Exploring a nanobody's interface with a polyketide cyclase

The target is a bacterial polyketide cyclase: MASIVREIIVDAPPESVWATVGDFAGGAQRIAPGVFVDCRVEEGDVRALMFADGKIVRERLIARDEQSRRIVWGWLGDEVTHDNTSMQVFAEGEGRSRLVWIHDTLPDELGAWLAAAMDHLVPVFQQTLATEAKPT

The starting nanobody, numbered sequentially along its chain, is: EVQLLESGGGEVQPGGSLRLSCAASGFTIGDYAMSWYRQAPGKQREWVSHINKEGDTRYAESVKGRFTISRDNAKNTLYLQMSSLRAEDTAVYYCARANPFPFQGIGVWGQGTLVTVKP

Backbone model:
């Protein structure tokens, strides 16, 4: 199983980060608007995310817990045998957060592609989540 | 030089129609996924419509059934036919070319063309 972990320090309080990250229906477009350009909620707790090139990935919500600020979903692509993706928001002190992002995926061959995708998105999430937390 | 140049914006009454054009230069439009975006004053830029290399189209829910994206590969031009226009459609409309790697998003933007729907 490919298991990929990224930790992101965000210059925003945990409640603000969670307001975006924990929003399964709308959070992806807000966190990466230049990457995820459309999101539609479908039956069975599924979201269909569209990329700027029109490619669509579908993900099923597995768990969402307000108390631990943890959300879990699974990627439903034909190339995927199993996927468990989680994000969890922790306080890091001084108005900052630590966002823990984990992908546990089969087959193992997807690992390199997933790691590259996550590495590209880390700075995007870090910047947008900090911007989202500073409303007027 | 890779460039996108929008035209066809203007003022229109509610219920009216406009056709936007995007002339591409420096690349072949049919080799890329192409999109229209819009930005109303004080709002974030939002996706409007998409046409992929295979010619498959998608639309934002707010414009579905009213807007049609198309391209003319011989003229290297992208179009947005807008009909049944509403006040909320007032925005600057941008043509965009997607990067081949989807997580990089949009690689090329046009300058934009203003569409104003009178209240």
């Amino acid at each position: 199983m490919a298991s990929i972990v990224r930790e992101i320090i965000v210059d925003a309080p945990p409640e603000s980060v969670w307001a975006t990250v924990g929003d399964f229906a709308g959070g992806a477009q807000r966190i990466a608007p230049g990457v995820f350009v459309d999101c539609r909620v479908e039956e069975g707790d599924v979201r269909a995310l569209m990329f700027a090139d029109g490619k669509i990935v579908r993900e099923r919500l597995i768990a969402r817990d307000e108390q631990s600020r943890r959300i879990v979903w699974g990627w439903l692509g034909d190339e995927v045998t199993h996927d468990n993706t989680s994000m969890q928001v922790f306080a890091e002190g001084e108005g900052r957060s630590r966002l823990v992002w984990i992908h546990d995926t089969l087959p193992d061959e997807l690992g390199a592609w997933l790691a590259a995708a996550m590495d590209h998105l880390v700075p995007v999430f870090q910047q947008t989540l900090a911007t989202e937390a500073k409303p007027t | 030089e890779v460039q996108l140049l929008e035209s066809g914006g203007g003022e229109v009454q509610p219920g009216g129609s406009l056709r936007l054009s995007c002339a591409a230069s420096g690349f072949t439009i049919g080799d890329y996924a192409m999109s229209w975006y819009r930005q109303a004053p004080g709002k974030q830029r939002e996706w409007v419509s998409h046409i992929n290399k295979e010619g498959d189209t998608r639309y934002a829910e707010s414009v579905k059934g009213r807007f049609t994206i198309s391209r003319d590969n011989a003229k290297n031009t992208l179009y947005l036919q807008m009909s049944s226009l509403r006040a909320e459609d007032t925005a600057v409309y941008y043509c965009a070319r997607a990067n081949p790697f989807p997580f990089q998003g949009i690689g090329v933007w046009g300058q934009g063309t203003l569409v104003t729907v009178k209240p």

Every structure and binding effect described here is predicted by computation rather than measured.

1. In the starting design, our baseline, the binder's CDR3 loop rests Q104 against target H120 and I106 against target A52. Are Q104->E and I106->L together predicted to gain affinity? Result: No, they reduce predicted affinity, and neither is kept. The variant cannot be placed reliably on the target, so its contacts are unknown, and either swap could be responsible.

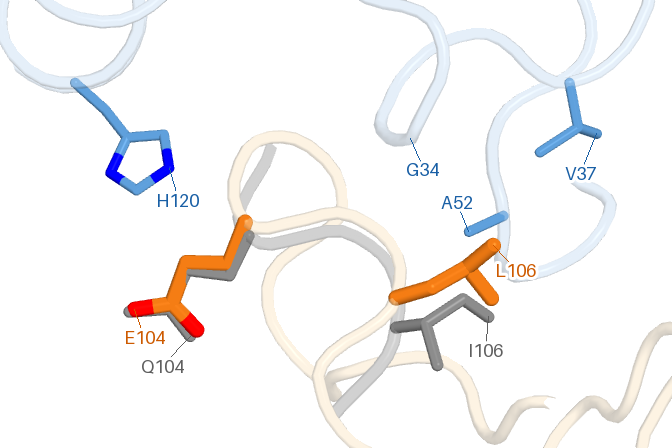
Q104->E and I106->L near target G34, V37, A52 and H120, with old side chains gray, new ones orange and target residues blue. Here and below, any dashes link polar atoms that lie close in one sampled model; only those that persist from model to model count as bonds in the text.

2. Binder N99, in CDR3, only grazes target D53. Is modelled binding lost with N99->D? Result: Yes, it declines sharply, and N99 stays. No dependable binding arrangement emerges. The asparagine may help shape the loop, and a negative charge near the acidic D53 could add repulsion.

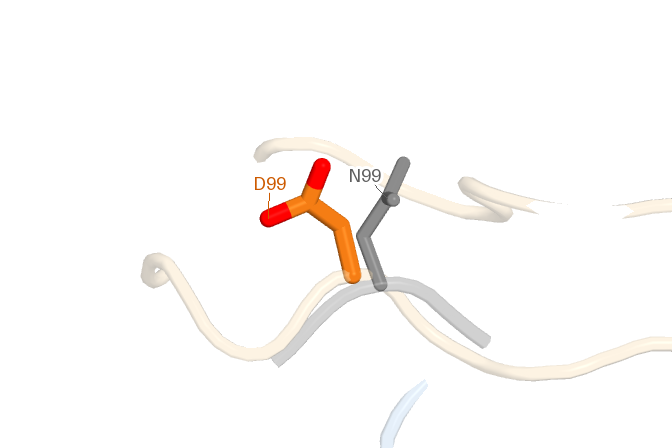
N99->D, with no target residue close enough to be drawn.

3. Binder A33, in CDR1, lies against target D53, while I106 meets target A52. Is the variant with A33->R and I106->M a stronger or weaker predicted binder than the baseline? Result: Much weaker, with no trustworthy placement, so the baseline stands. Arginine could in principle pair with D53, but it may not fit an alanine's space. The methionine's share cannot be separated.

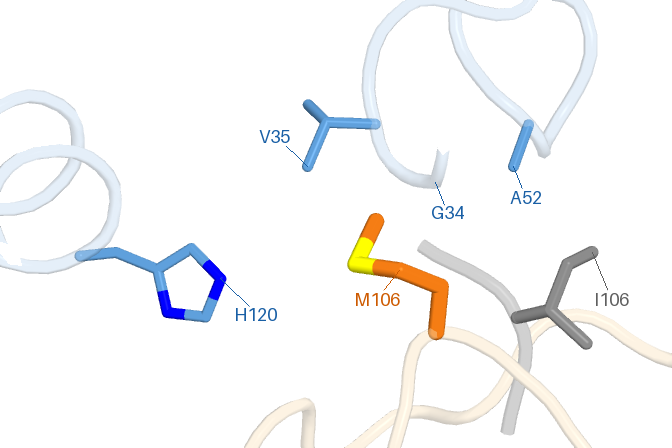
I106->M, overlaid on the baseline's pose, near target G34, V35, A52 and H120.

4. Binder H50, in CDR2, contacts target M50 and G54, and Q104 contacts target H120. Would the binder be expected to bind better or worse after H50->M and Q104->T? Result: Far worse, and both are dropped. The complex is too uncertain to show whether the cost comes from losing the histidine ring or from the shorter, branched threonine.

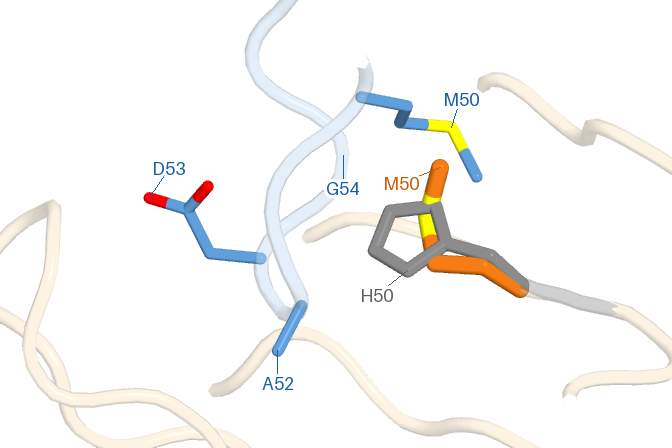
H50->M, overlaid on the baseline's pose, near target M50, A52, D53 and G54.

5. In CDR3, binder F101 brushes target W113 and H120, and Q104 leans on that same histidine. Is it true that F101->N with Q104->L would leave predicted binding unaffected? Result: Yes, essentially unaffected, so the baseline is retained. N101 hydrogen-bonds to H120 and L104 lies against it, but binder Y37 loses target V37 and binder A98 loses target A52. These gains and losses may cancel.

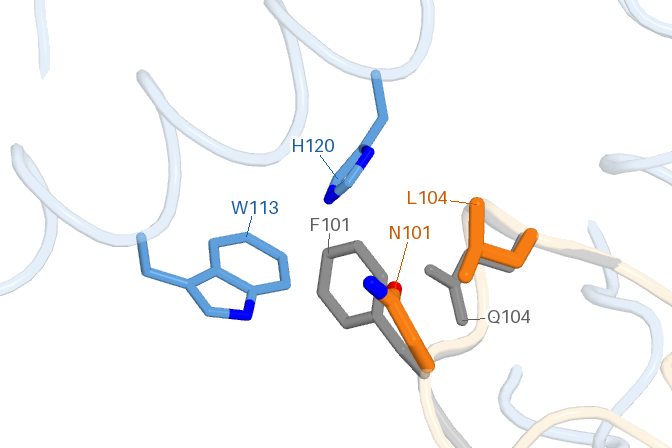
F101->N and Q104->L beside target W113 and H120.

6. Binder Q104 touches target H120, and its neighbour G105 skims target G34 and A52. Do Q104->Y and G105->S bring a computed gain in affinity? Result: No, they bring a large loss and are discarded. With no reliable structure, the cause is conjecture: tyrosine may be too bulky, or the loop may need glycine's small size and backbone freedom.

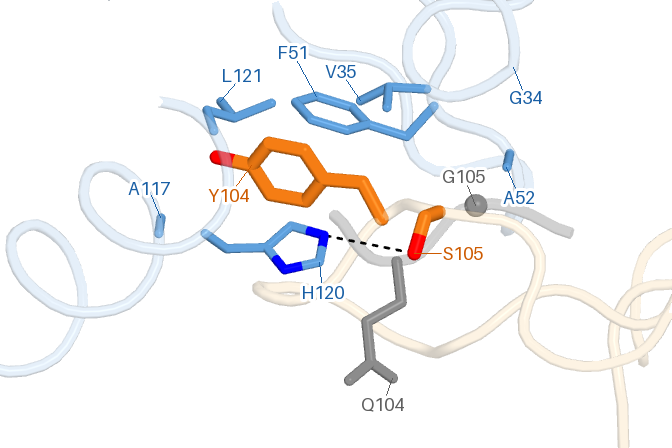
Q104->Y and G105->S among target residues including G34, A52 and H120.

7. Binder Q104 and I106 sit against target H120 and A52, respectively. Is predicted binding lost with Q104->L and I106->P? Result: Yes, it falls steeply, leaving no convincing pose, and the baseline holds. Leucine at 104 is tolerated in variant 5, so suspicion leans toward proline, which restricts the backbone and lacks an amide hydrogen, though it is not tested alone.

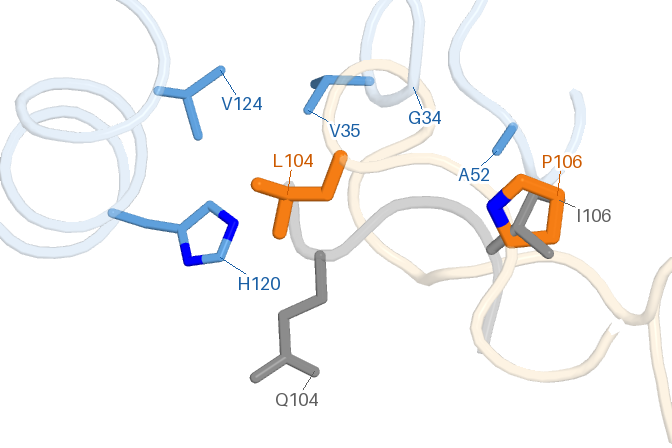
Q104->L and I106->P, overlaid on the baseline's pose, near target G34, A52 and H120.

8. Binder F103 nestles among target F51, W113, A117, H120 and L121, with a backbone hydrogen bond to H120, which Q104 also touches. Is the variant with F103->M and Q104->Y modelled as stronger or weaker than the baseline? Result: Far weaker, and it is set aside. Its contacts are unresolved. Flexible methionine may fill this largely hydrophobic patch less well than a ring, but Q104->Y, shared with variant 6, could also be at fault.

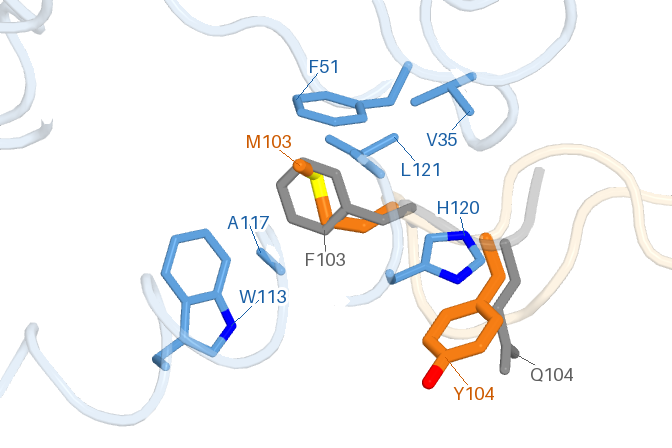
F103->M and Q104->Y with target F51, W113, A117, H120 and L121.

9. The baseline still holds Q104 on target H120 and I106 on target A52. Would predicted binding be better or worse after Q104->D and I106->P? Result: Much worse, without a credible docking position, so neither is adopted. A second poor outcome with proline adds to the suspicion of backbone strain, although the short, charged aspartate may contribute.

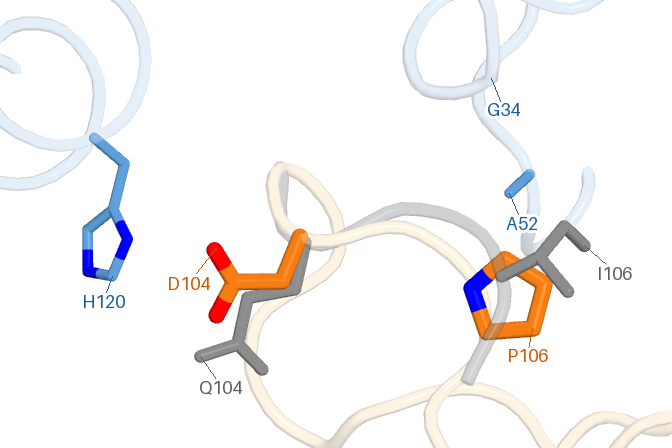
Q104->D and I106->P near target G34, A52 and H120.

10. Binder A98, early in CDR3, contacts target A52 and D53, and I106 shares A52. Are A98->P and I106->L a gain-of-affinity pair in the model? Result: No, predicted affinity drops heavily, and both are rejected. The bound geometry is uncertain. Proline might distort the base of the loop, but leucine at 106 also appears in the weaker variant 1.

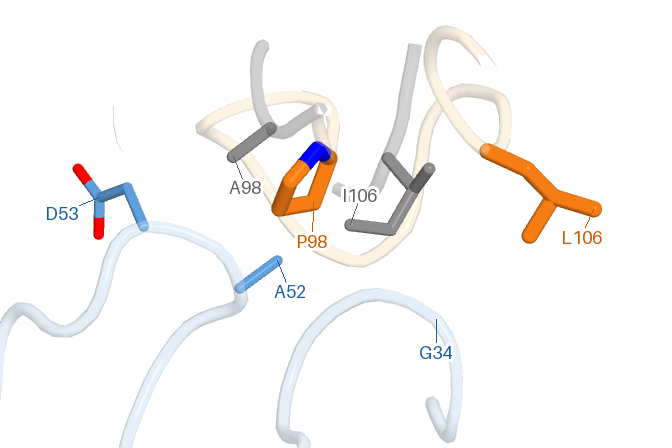
A98->P and I106->L, overlaid on the baseline's pose, near target G34, A52 and D53.

11. Binder Q104 lies alongside target H120. Is computed binding lost with Q104->R alone? Result: No, it is preserved, though with no clear gain Q104 remains. Arginine keeps the H120 contact, while binder A98 slips away from target A52. This suggests that the contact needs no chemistry peculiar to glutamine.

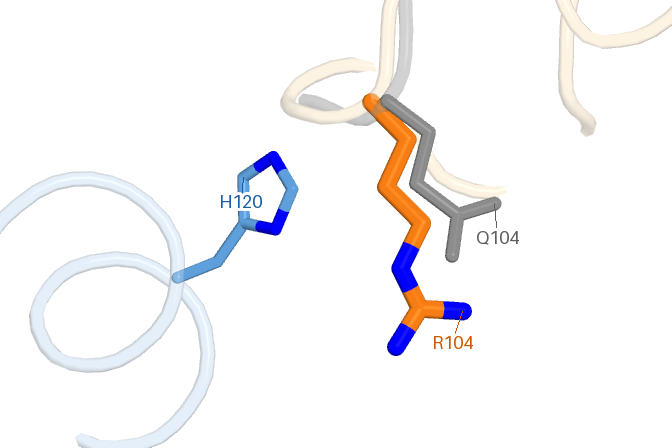
Q104->R beside target H120.

12. Binder A98 abuts target A52 and D53, and Q104 meets target H120. Do A98->K and Q104->A make a stronger or weaker predicted binder? Result: A much weaker one, so the baseline continues. No firm pose supports a salt bridge between lysine and D53. Lysine may crowd the site, or alanine may be too short to reach H120.

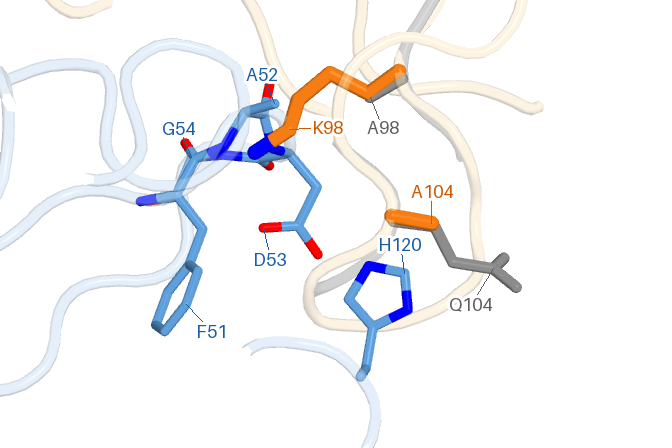
A98->K and Q104->A, overlaid on the baseline's pose, near target A52, D53 and H120.

13. Binder G105 makes only glancing contact with target G34 and A52. Should we expect better or worse binding after G105->Y? Result: Far worse in the prediction, with no settled placement, and glycine stays. Together with variant 6, this single swap suggests that the position has little room for a side chain or needs a bend that glycine makes easily.

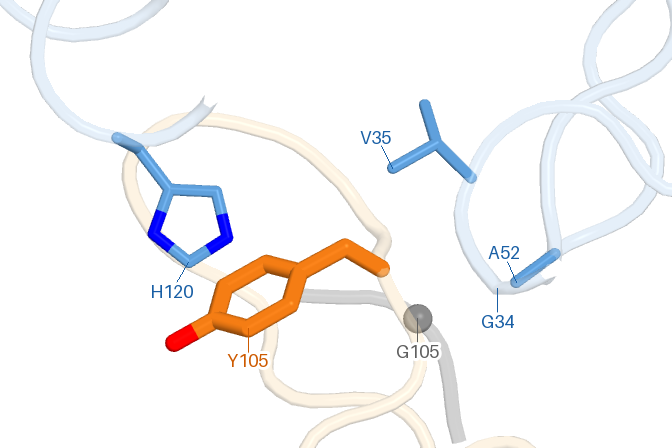
G105->Y near target G34, V35, A52 and H120.

14. Binder N99 lightly touches target D53, and Q104 rests on target H120. Is it true that N99->G with Q104->L would leave modelled binding unaffected? Result: No, it would drop greatly, and neither swap is kept. The new contacts cannot be read reliably. Since variant 5 tolerates L104 and variant 2 suffers from changing N99 alone, a structural role for the asparagine seems plausible.

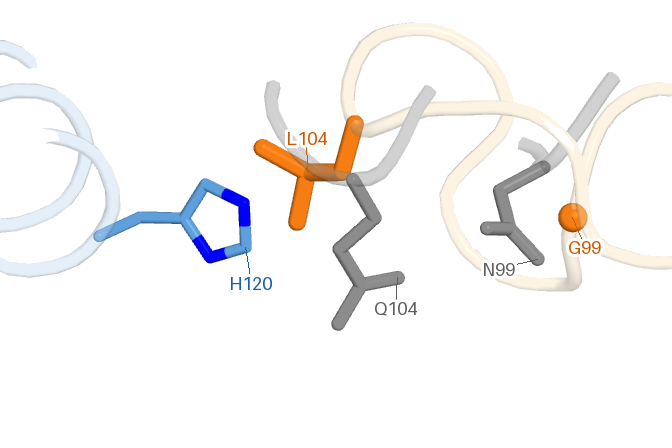
N99->G and Q104->L, overlaid on the baseline's pose, with target H120.

15. Binder P102, in CDR3, sits against target F51. Would P102->R leave predicted binding to the target as it is? Result: No, it would rise, and this variant becomes the baseline. R102 keeps F51, reaches target D53 and K55, and forms a salt bridge with D53. Binder I106 also gains a hydrogen bond between its backbone and that of target G34. Arginine probably suits the site because its long stem can lie against the aromatic ring while its positive tip meets the acid.

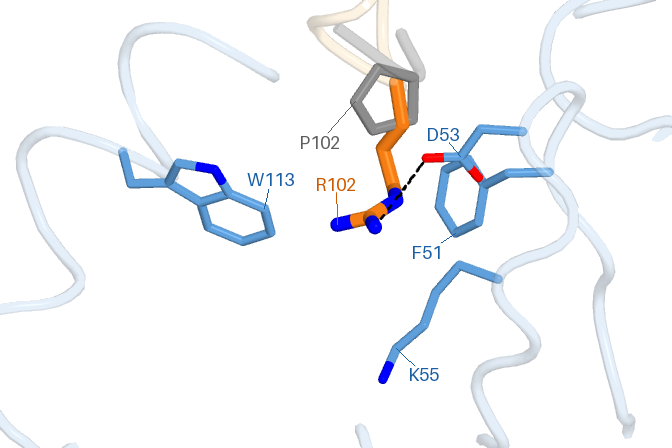
P102->R with target F51, D53, K55 and W113.

16. In this baseline, binder F101 grazes target W113, A116 and A117, while I106 touches target A52 and shares a backbone hydrogen bond with target G34. Do F101->N and I106->Y give a predicted gain in affinity? Result: Yes, a large one, and both join R102 in the baseline. N101 hydrogen-bonds to target H120. Y106 lies against target V37 and A52 and hydrogen-bonds to the A52 backbone, while the G34 bond disappears. Elsewhere, binder H50 gains contact with target M50, binder R58 trades target I56 for R40, and binder A98 loses target D53. Both new hydrogen bonds plausibly help. The neutral variant 5, which also carries N101, hints that tyrosine matters, but neither swap is isolated.

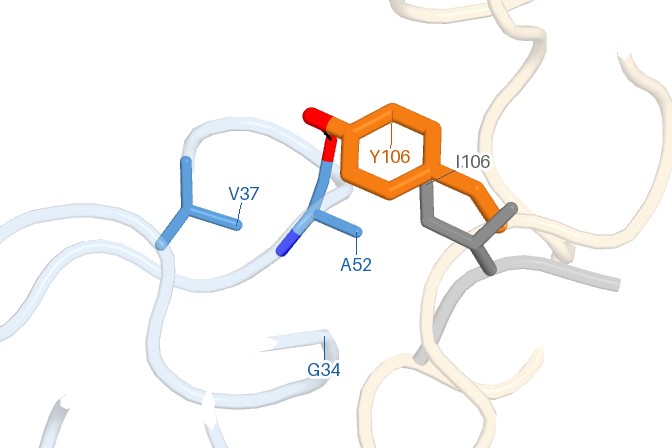
I106->Y with target G34, V37 and A52.

17. Binder R102 contacts target F51 and K55 and pairs with D53, while Y106 contacts target V37 and A52 and bonds to the latter's backbone. Is predicted binding lost with R102->K and Y106->L? Result: Yes, it declines sharply, so R102 and Y106 stay. K102 still touches F51 and D53 but loses K55 and the salt bridge, and L106 keeps only its packing against A52. Preserving positive charge and hydrophobicity is apparently not enough. Reach and hydrogen-bonding geometry probably count, though the loss cannot be divided between the swaps.

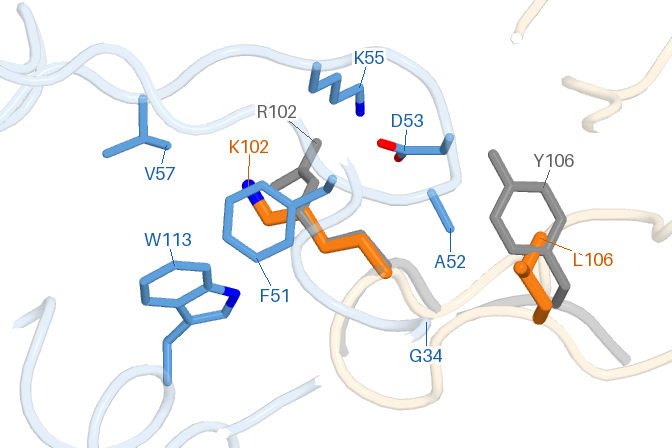
R102->K and Y106->L among target residues including F51, A52, D53 and K55.

18. Binder R58, in CDR2, forms a salt bridge with target D38 and contacts target M50 and the like-charged R40. Y106 holds target V37 and A52. Is the variant with R58->Y and Y106->T computed to be stronger or weaker than the baseline? Result: Much weaker, with no dependable pose, and it is not carried forward. Tyrosine cannot supply the charge that pairs with D38, and threonine is probably too short to replace the ring. Either could explain the loss.

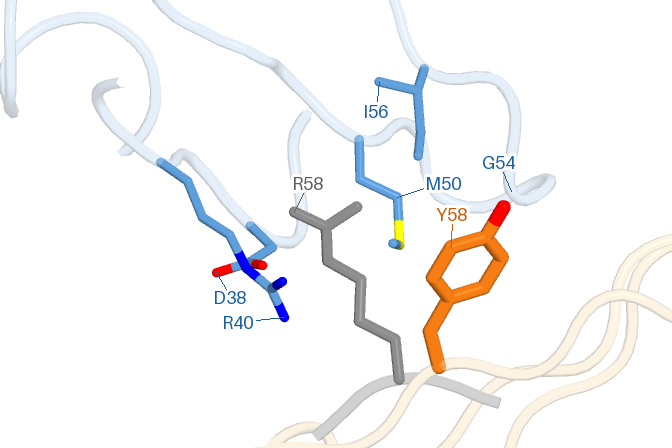
R58->Y with target D38, R40, M50, G54 and I56.

The best design overall is variant 16, which carries F101->N, P102->R and I106->Y and is predicted to bind far better than the start, with a confidently modelled interface: EVQLLESGGGEVQPGGSLRLSCAASGFTIGDYAMSWYRQAPGKQREWVSHINKEGDTRYAESVKGRFTISRDNAKNTLYLQMSSLRAEDTAVYYCARANPNRFQGYGVWGQGTLVTVKP

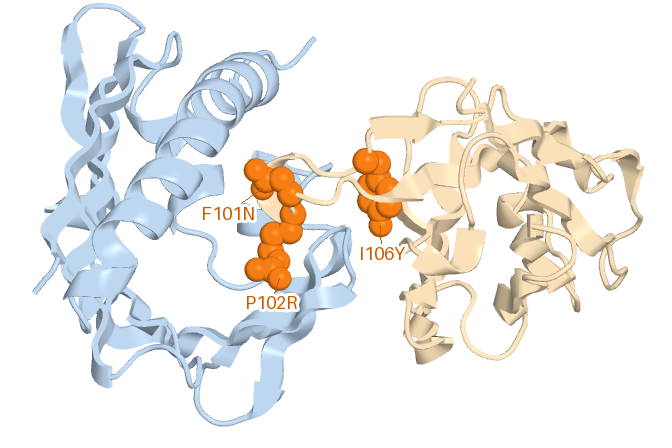
The whole final complex, with the target pale blue, the binder pale orange and the side chains changed by F101->N, P102->R and I106->Y as orange spheres.

What does this target want from a binder? The predictions favor a CDR3 that combines packing with well-placed polar groups: arginine at 102 to span target F51 and D53, and tyrosine at 106 against target V37 and A52 together with asparagine at 101 bonding to target H120. The aromatic F103 occupies the patch around target F51, W113 and A117. Outside CDR3, binder W47 and H50 cover target M50, and binder R58 pairs with target D38, although none of these retained residues is tested alone.

The predictions also favor keeping binder N99 and G105, where single swaps are very costly despite scant contact with the target. Position 104 accepts arginine, or leucine alongside N101, without a clear gain. On the weaker evidence of paired swaps, they disfavor long, charged side chains at 33 and 98, proline at 98 or 106, and trading R102 and Y106 for smaller residues.